# Editing a nanobody against SinR

The target is the bacterial HTH-type transcriptional regulator SinR.

Target sequence: MSNNFYTLLGKKIFCLRKSQKLSREKFAEIAGINDYYLGEIERGEKKASIDILLKISKTLNIKIHELLNLE

Starting nanobody, numbered sequentially rather than by an antibody scheme: QVQLVESGGRLVQTGGSLRLSCAASGDVFSIFATGWFRQAPGKEREFVAAILRKFPLSYYADSVAGRFTISRDNAKNTVALQMNSLKPEDTAIYYCAALGANSGSMKYDYWGQGTQVTVSS

Modelled complex:
């Protein structure tokens, strides 16, 4: 496993969003988060708070523990 | 580094089926996702399908959804693309590509040489 948790998490969020056919802008709108910040999260550049991760998991329609499982 | 080799491209009739295979070698555990892209003459390369190495997620371009299925065999380090109900517009060079796990880049960094698929009317 990569030793960069946020890099893998970001890639997983990106791939899950793409699987739902949502642009970053539309996903951010639905999730109630800043579009620019979502981009930083997907690239592994920001350590998203639990509140933000809960919004992302809700929009993805998966449980937060499923989102955070990077093994 | 990762090396990818596609196989299986050939001439098929409209309505036919074809299975492409992509074999990965080298640092295969650094692969986060494997994708298929295609490029028809005179057109830009376009995404076809992707599958994640460790998570049960695959997804498709709208133009192939319901007709193509991507699958993986991690024990053999291969990814396959089953293509059904083929149309002339599916004619293209098909490339296997890998998205690395170890950087923040969302760019597919590793590419195969391509395999030609031709669908005759």
């Amino acid at each position: 496993m990569s030793n960069n948790f946020y890099t893998l998490l970001g890639k997983k969020i990106f791939c899950l969003r793409k699987s739902q056919k949502l642009s970053r802008e539309k996903f951010a709108e639905i999730a109630g988060i800043n579009d620019y910040y979502l981009g930083e999260i997907e690239r592994g550049e920001k350590k998203a708070s639990i509140d933000i991760l809960l919004k992302i998991s809700k929009t993805l329609n998966i449980k937060i523990h499923e989102l955070l499982n990077l093994e | 580094q990762v090396q990818l080799v596609e196989s299986g491209g050939r001439l098929v009739q409209t309505g036919g089926s074809l299975r492409l295979s992509c074999a990965a070698s080298g640092d295969v555990f650094s692969i986060f996702a494997t994708g298929w892209f295609r490029q028809a003459p005179g057109k830009e390369r376009e995404f076809v399908a992707a599958i994640l190495r460790k998570f049960p997620l695959s997804y498709y371009a709208d133009s192939v959804a319901g007709r193509f299925t991507i699958s993986r065999d991690n024990a053999k380090n291969t990814v396959a693309l089953q293509m059904n109900s083929l149309k002339p517009e599916d004619t293209a060079i098909y490339y296997c590509a890998a998205l690395g796990a170890n950087s923040g880049s969302m760019k597919y960094d590793y590419w195969g040489q391509g395999t030609q698929v031709t669908v005759s009317s």

Every structure and every change in binding described here is a computed prediction, not a measurement.

## L52I + Y59F

In the binder's CDR2, Leu52 rests against the target's Cys15, and Tyr59 against its Lys18 and Ser19. What happens when the leucine becomes isoleucine and the tyrosine loses its hydroxyl?

The pair is predicted to weaken binding greatly, so the starting design remains the template, the design on which the next step builds. No reliable bound structure emerges. Either the shifted branch or the missing hydroxyl could be responsible.

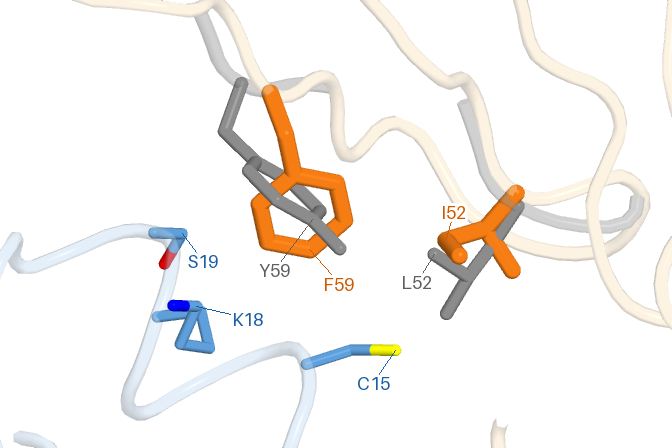
Binder edits L52I and Y59F near target Cys15, Lys18 and Ser19, with old side chains gray, new ones orange and target residues blue. In every panel, a dashed line is a polar contact in that particular model; the text follows the consensus of the predictions, so the two can differ.

## F32Y + Y59I

Phe32 in CDR1 lies among the target's helical residues Leu8, Lys11, Lys12 and Cys15. How does the binder fare if this ring gains a hydroxyl while isoleucine replaces Tyr59 beside target Lys18 and Ser19?

Predicted binding is sharply reduced, and both edits are dropped. The complex cannot be placed with confidence. A hydroxyl may be awkward to bury, and isoleucine lacks tyrosine's flat face, but this step cannot separate the two.

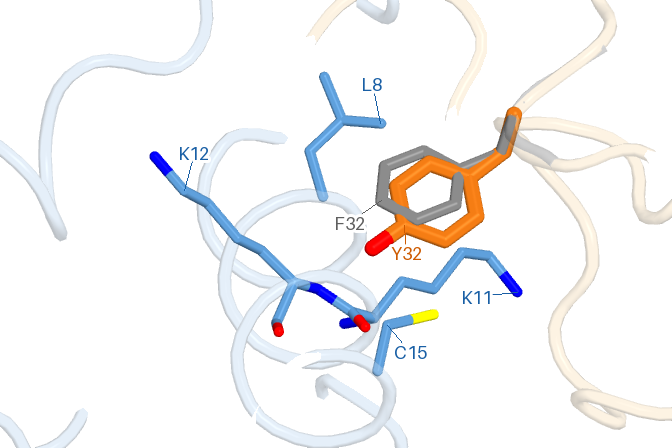
F32Y laid onto the template's pose, with target Leu8, Lys11, Lys12 and Cys15.

## S105G + M106H

In CDR3, the backbone of Ser105 hydrogen-bonds to target Lys11, while Met106 leans on that lysine and on target Phe14. What do glycine and histidine do in their place?

They are predicted to strengthen binding, and both enter the template. Gly105 keeps the bond to Lys11 and adds a backbone-to-backbone hydrogen bond with target Arg43. His106 lies against target Phe14, Glu42 and Arg43. Elsewhere, binder Leu99 gains contact with Lys11, and binder Phe32 loses target Cys15. The gain plausibly comes from engaging a second stretch of the target, with glycine allowing a close backbone approach and histidine suiting a partly polar surface.

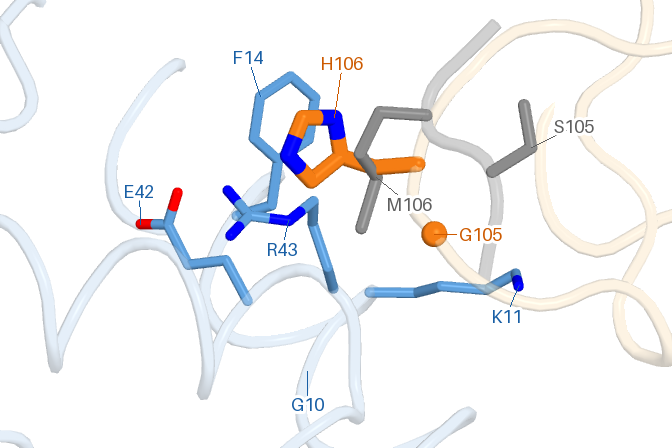
S105G and M106H beside target Lys11, Phe14, Glu42 and Arg43.

## F55L

In this template, Phe55 of CDR2 touches Leu70, in a loop near the target's C terminus. What is the effect of exchanging the ring for leucine?

The edit is predicted to be very damaging and is discarded. With no dependable pose the reason is uncertain, but hydrophobic character alone seems insufficient. The ring's reach or breadth may matter.

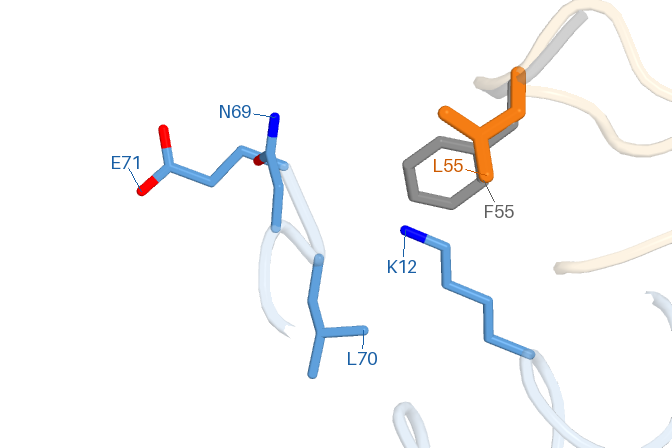
F55L overlaid on the template's pose, near target Lys12, Asn69, Leu70 and Glu71.

## G104P

Gly104 in CDR3 only grazes the target's Thr7, Lys11 and Arg43. What follows when the most flexible residue gives way to the most constrained?

Predicted binding is improved, and Pro104 joins the template. It merely brushes Lys11 and Arg43, so contacts do not explain the gain. Proline may hold the loop in a shape that presents the neighboring backbone groups to the target.

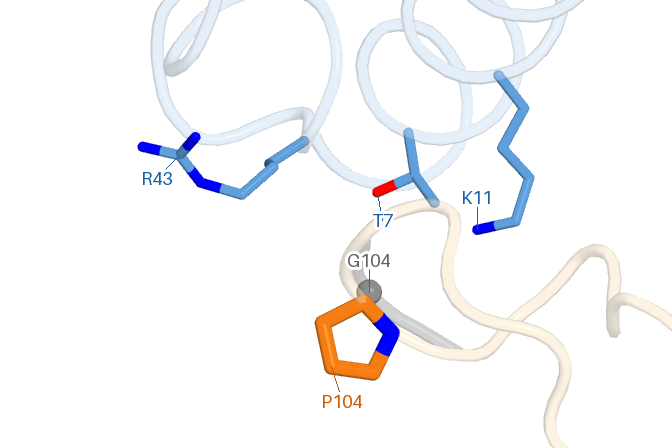
G104P with target Thr7, Lys11 and Arg43.

## F55V

Binder Phe55 now sits against both Asn69 and Leu70 of the target. How does the small, branched valine compare?

It is inferior by the score, so Phe55 stays. Val55 makes no lasting contact with the target, although binder Lys54 comes to rest on target Glu71. As with leucine, a smaller aliphatic side chain probably cannot cover the surface that the ring does.

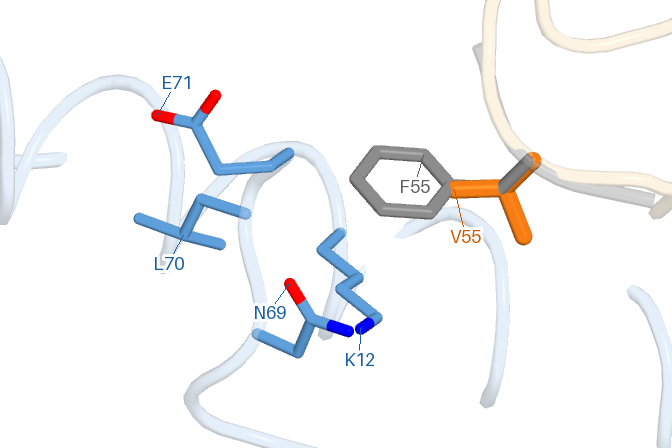
F55V near target Lys12, Asn69, Leu70 and Glu71.

## K107D

Lys107 in CDR3 has no persistent contact with the target. Does reversing its charge matter?

The reversal is predicted to be very harmful, and the template keeps its lysine. The variant yields no trustworthy complex, and there is no direct contact whose loss would explain this. An effect on the loop's own shape is one possibility.

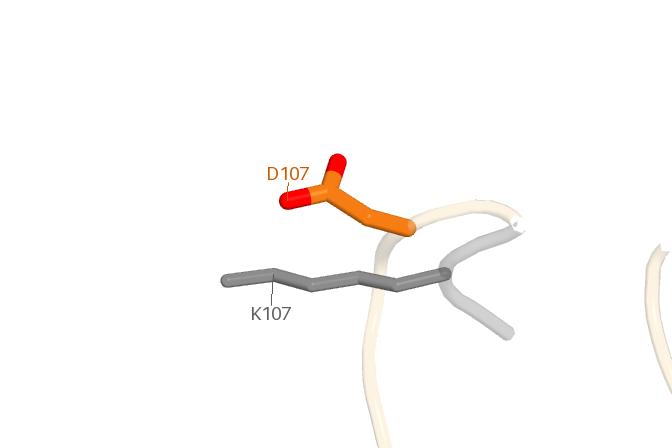
K107D laid onto the template's pose, with no target residue close enough to draw.

## A101L + G105Q

Ala101 in CDR3 lightly touches target Asn4, Thr7, Leu8 and Lys11, while the backbone of binder Gly105 bonds to target Lys11 and Arg43. What comes of enlarging both residues?

The variant is far inferior by the score and is set aside. Leu101 still only skims the target, and Gln105 loses both hydrogen bonds. Binder His106 trades its packing against target Glu42 and Arg43 for contact with Lys11 and a hydrogen bond to the Glu42 backbone, while binder Leu99 leaves Lys11. The loop appears to be reseated, which either edit could cause.

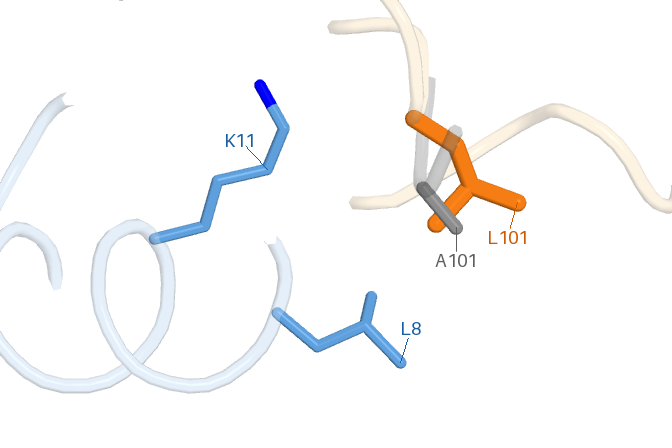
A101L beside target Leu8 and Lys11.

## Y59F + G100L

Binder Tyr59 now covers target Cys15, Lys18 and Ser19, and Gly100 in CDR3 makes a backbone hydrogen bond to target Lys11. How do phenylalanine and leucine, both more hydrophobic, perform here?

Together they are predicted to weaken binding severely, and neither is kept. No convincing pose is found. A side chain at position 100 might crowd Lys11, though the lost hydroxyl is an equally plausible cause.

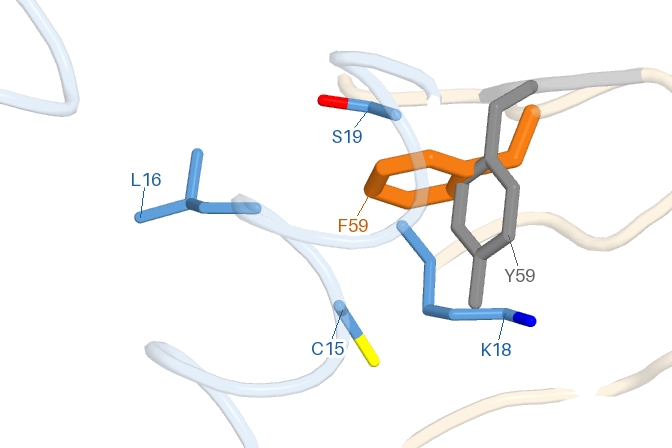
Y59F superimposed on the template's pose, with target Cys15, Leu16, Lys18 and Ser19.

## F32S + L57P

Binder Phe32 contacts target Leu8, Lys11 and Lys12, and Leu57 in CDR2 contacts target Cys15 and Leu16. What if they become serine and proline?

Predicted binding is greatly reduced, leaving the template as it is. The bound arrangement is uncertain. Both edits remove nonpolar surface facing the target helix, and proline may also distort CDR2.

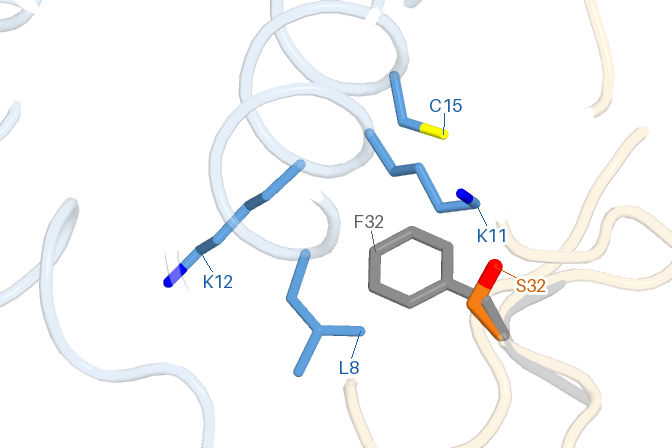
F32S placed on the template's pose, among target Leu8, Lys11, Lys12 and Cys15.

## A101D

Binder Ala101 sits at the fringe of target Asn4, Thr7, Leu8 and Lys11. What does a negative charge do so near that lysine?

It is predicted to be highly damaging and is not adopted. No credible complex is available to inspect. Aspartate may give up water near Leu8 without reaching a good salt-bridge geometry, or the site may simply favor a small residue, which would also fit the step containing A101L.

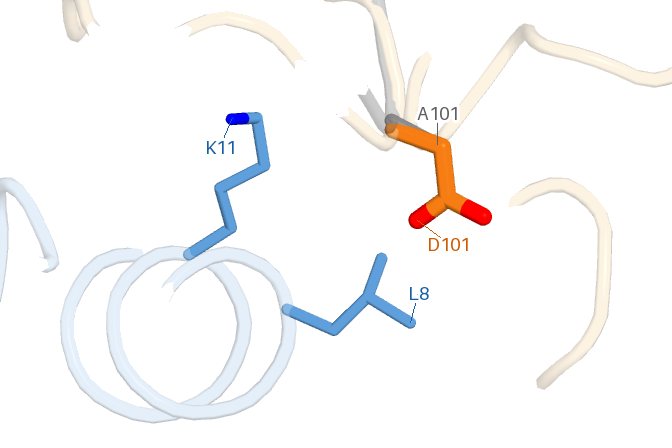
A101D laid onto the template's pose, beside target Leu8 and Lys11.

## Y59F

Binder Tyr59, against target Cys15, Lys18 and Ser19, has so far changed only alongside other residues. What does removing its hydroxyl do alone?

This edit is predicted to weaken binding greatly, so Tyr59 remains. Although the ring is preserved, the pose is no longer reliable. The hydroxyl seems to matter, perhaps because it suits the polar surroundings of Lys18 and Ser19, but the template's contacts show no hydrogen bond from it to the target.

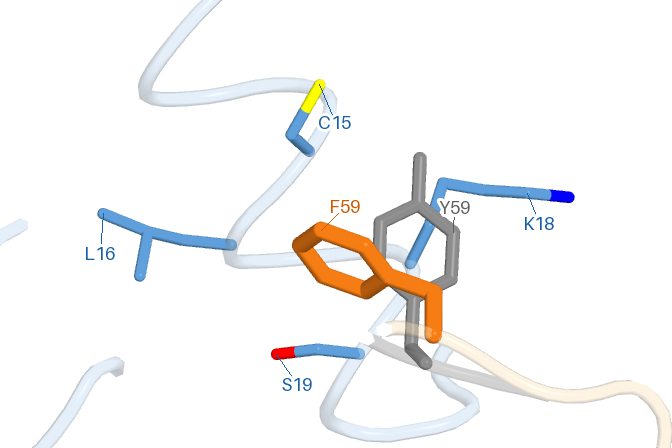
Y59F overlaid on the template's pose, near target Cys15, Leu16, Lys18 and Ser19.

## H106M

Binder His106 lies against target Phe14, Glu42 and Arg43. What happens if methionine returns while Pro104 and Gly105 stay in the loop?

Predicted binding is reduced, and histidine is retained. Met106 touches target Lys11 and Phe14 but not Glu42 or Arg43. Backbone hydrogen bonds also disappear, from binder Tyr60 to target Lys21 and from binder Gly100 to Lys11. This reversal isolates a contribution from histidine, probably because its polar ring can span an aromatic neighbor and charged ones.

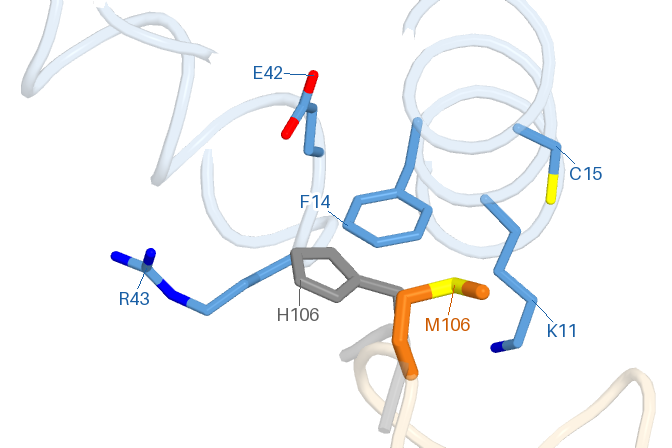
H106M with target Lys11, Phe14, Cys15, Glu42 and Arg43.

## L57Y + G100V

Binder Leu57 rests on target Cys15 and Leu16, and the backbone of binder Gly100 bonds to target Lys11. How does the interface respond to tyrosine and valine?

The pair is predicted to be very harmful and is dropped. Tyr57 keeps Leu16 and hydrogen-bonds to target Glu66, but leaves Cys15. Val100 loses the bond to Lys11 and hardly touches it. Meanwhile, binder Phe32 regains Cys15, and binder Ala101 forms a backbone bond to Lys11. The new contacts apparently do not repay the disturbed ones, though neither edit can be singled out.

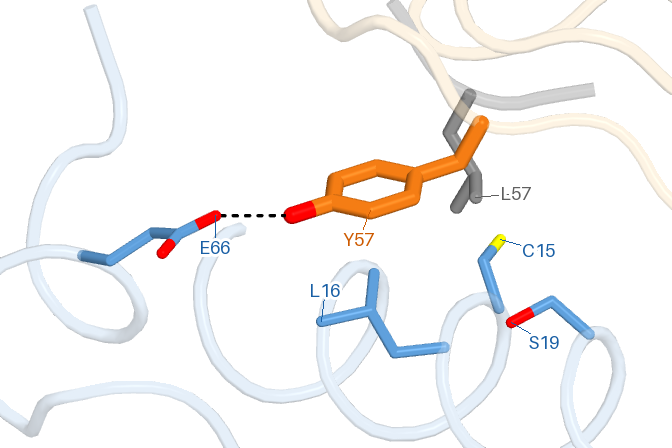
L57Y near target Cys15, Leu16, Ser19 and Glu66.

## Y59E

The target residues beneath binder Tyr59 are Cys15, Ser19 and the positively charged Lys18. How does glutamate fare there?

It is far inferior by the score, and tyrosine stays. The variant has no well-defined binding mode. A possible charge pair seems no substitute for the ring, and the edits tried here together suggest a need for both an aromatic face and a polar tip.

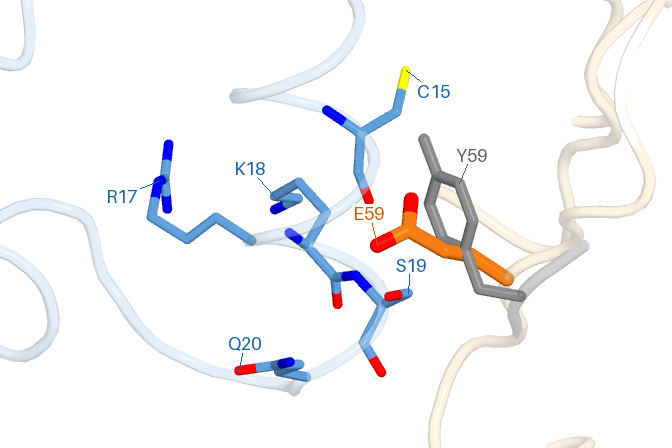
Y59E placed on the template's pose, with target Cys15, Arg17, Lys18, Ser19 and Gln20.

## F32D + F55E

Binder Phe32 meets target Leu8, Lys11 and Lys12, while binder Phe55 meets target Asn69 and Leu70. What results from putting two acids opposite this lysine-rich surface?

Predicted binding is steeply reduced, and the edits are discarded. No pose can be trusted. Lysine has a long hydrocarbon stem, so this surface may offer more nonpolar packing than its charge implies, and removing both rings would forfeit that.

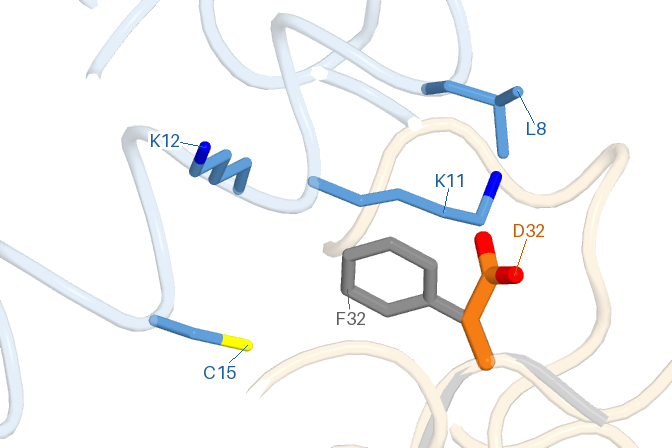
F32D superimposed on the template's pose, among target Leu8, Lys11, Lys12 and Cys15.

## F32Y

What if binder Phe32, against target Leu8, Lys11 and Lys12, keeps its ring and gains a hydroxyl, with no accompanying edit?

The edit is predicted to weaken binding, so phenylalanine remains. Tyr32 still lies on Leu8 and Lys11, but a hydrogen bond to the Lys12 backbone replaces the packing against that residue. The bond may not cover the cost of taking the hydroxyl out of water and adjusting the ring.

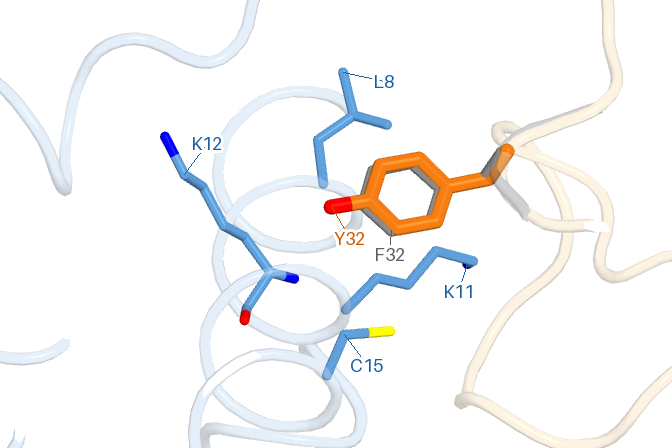
F32Y beside target Leu8, Lys11, Lys12 and Cys15.

## S103F

Ser103 in CDR3 hydrogen-bonds to target Lys11 through its backbone. What does a large aromatic side chain do at this position?

It is predicted to be severely damaging and is left out. The complex is too uncertain to read contacts from. Even a backbone bond depends on the side chain fitting, and phenylalanine may push the loop out of position around Lys11.

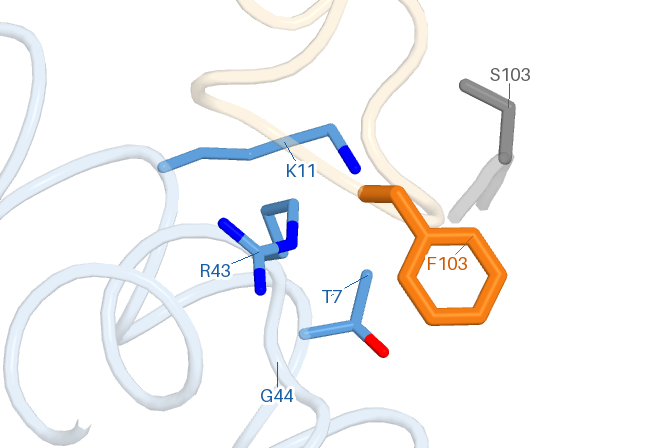
S103F laid onto the template's pose, near target Thr7, Lys11, Arg43 and Gly44.

## L99M + K107D

In CDR3, Leu99 touches target Lys11, while Lys107 has no stable target partner. What happens when methionine at 99 accompanies the charge reversal tried earlier?

The combination is predicted to be advantageous, and both edits are kept. Met99 contacts target Phe14 as well as Lys11, probably helped by its longer, flexible chain, while Asp107 makes no lasting target contact. Because K107D alone is predicted to be very harmful on the same template, adding L99M is what changes its outcome. L99M is not tested alone, so whether the aspartate helps or is merely carried along is unknown.

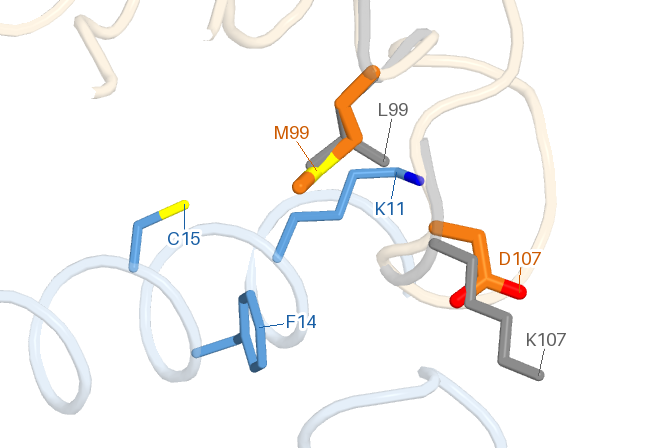
L99M and K107D, with target Lys11, Phe14 and Cys15.

## L99M + G104P + S105G + M106H + K107D

The best design carries these five edits, all in CDR3. It is far superior to the start by the score, and its interface is predicted with confidence.

Final sequence: QVQLVESGGRLVQTGGSLRLSCAASGDVFSIFATGWFRQAPGKEREFVAAILRKFPLSYYADSVAGRFTISRDNAKNTVALQMNSLKPEDTAIYYCAAMGANSPGHDYDYWGQGTQVTVSS

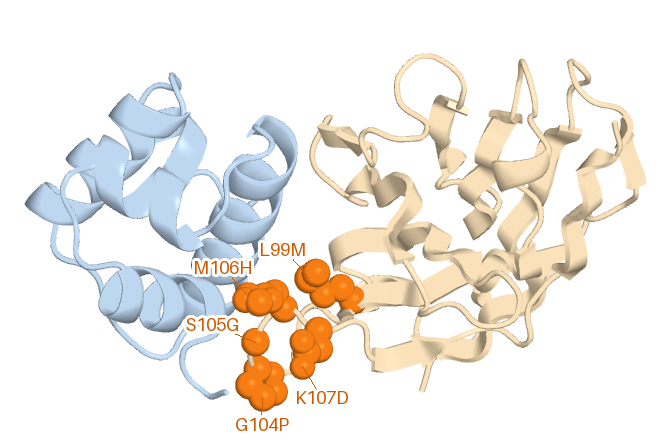
The whole final complex, with the target pale blue, the binder pale orange and side chains that differ from the start as orange spheres.

What does SinR want from a binder? The predictions favor nonpolar and aromatic side chains along the target helix from Leu8 to Ser19. Binder Phe32 covers Leu8, Lys11 and Lys12, binder Leu52 and Leu57 gather around Cys15, and binder Tyr59, hydroxyl included, extends to Lys18 and Ser19. The two binder leucines change only in paired edits, so their requirements are less certain. Binder position 55 favors phenylalanine, which reaches target Lys12, Asn69 and Leu70. Modelled salt bridges join binder Lys54 to target Glu71 and binder Asp62 to target Lys21, which also bonds to the backbone of binder Tyr60.

In CDR3, the predictions favor a loop that holds target Lys11 through the backbones of the small residues Gly100, Ser103 and Gly105, with alanine at 101 and proline at 104. Binder Met99 and His106 both meet target Phe14, while Gly105 and His106 extend the interface to the target's Glu42 and Arg43 stretch.

The predictions argue against shrinking the aromatic residues, exchanging phenylalanine and tyrosine at 32 or 59, adding bulk to the small CDR3 residues just named, and placing an acid at the interface merely because a target lysine is nearby.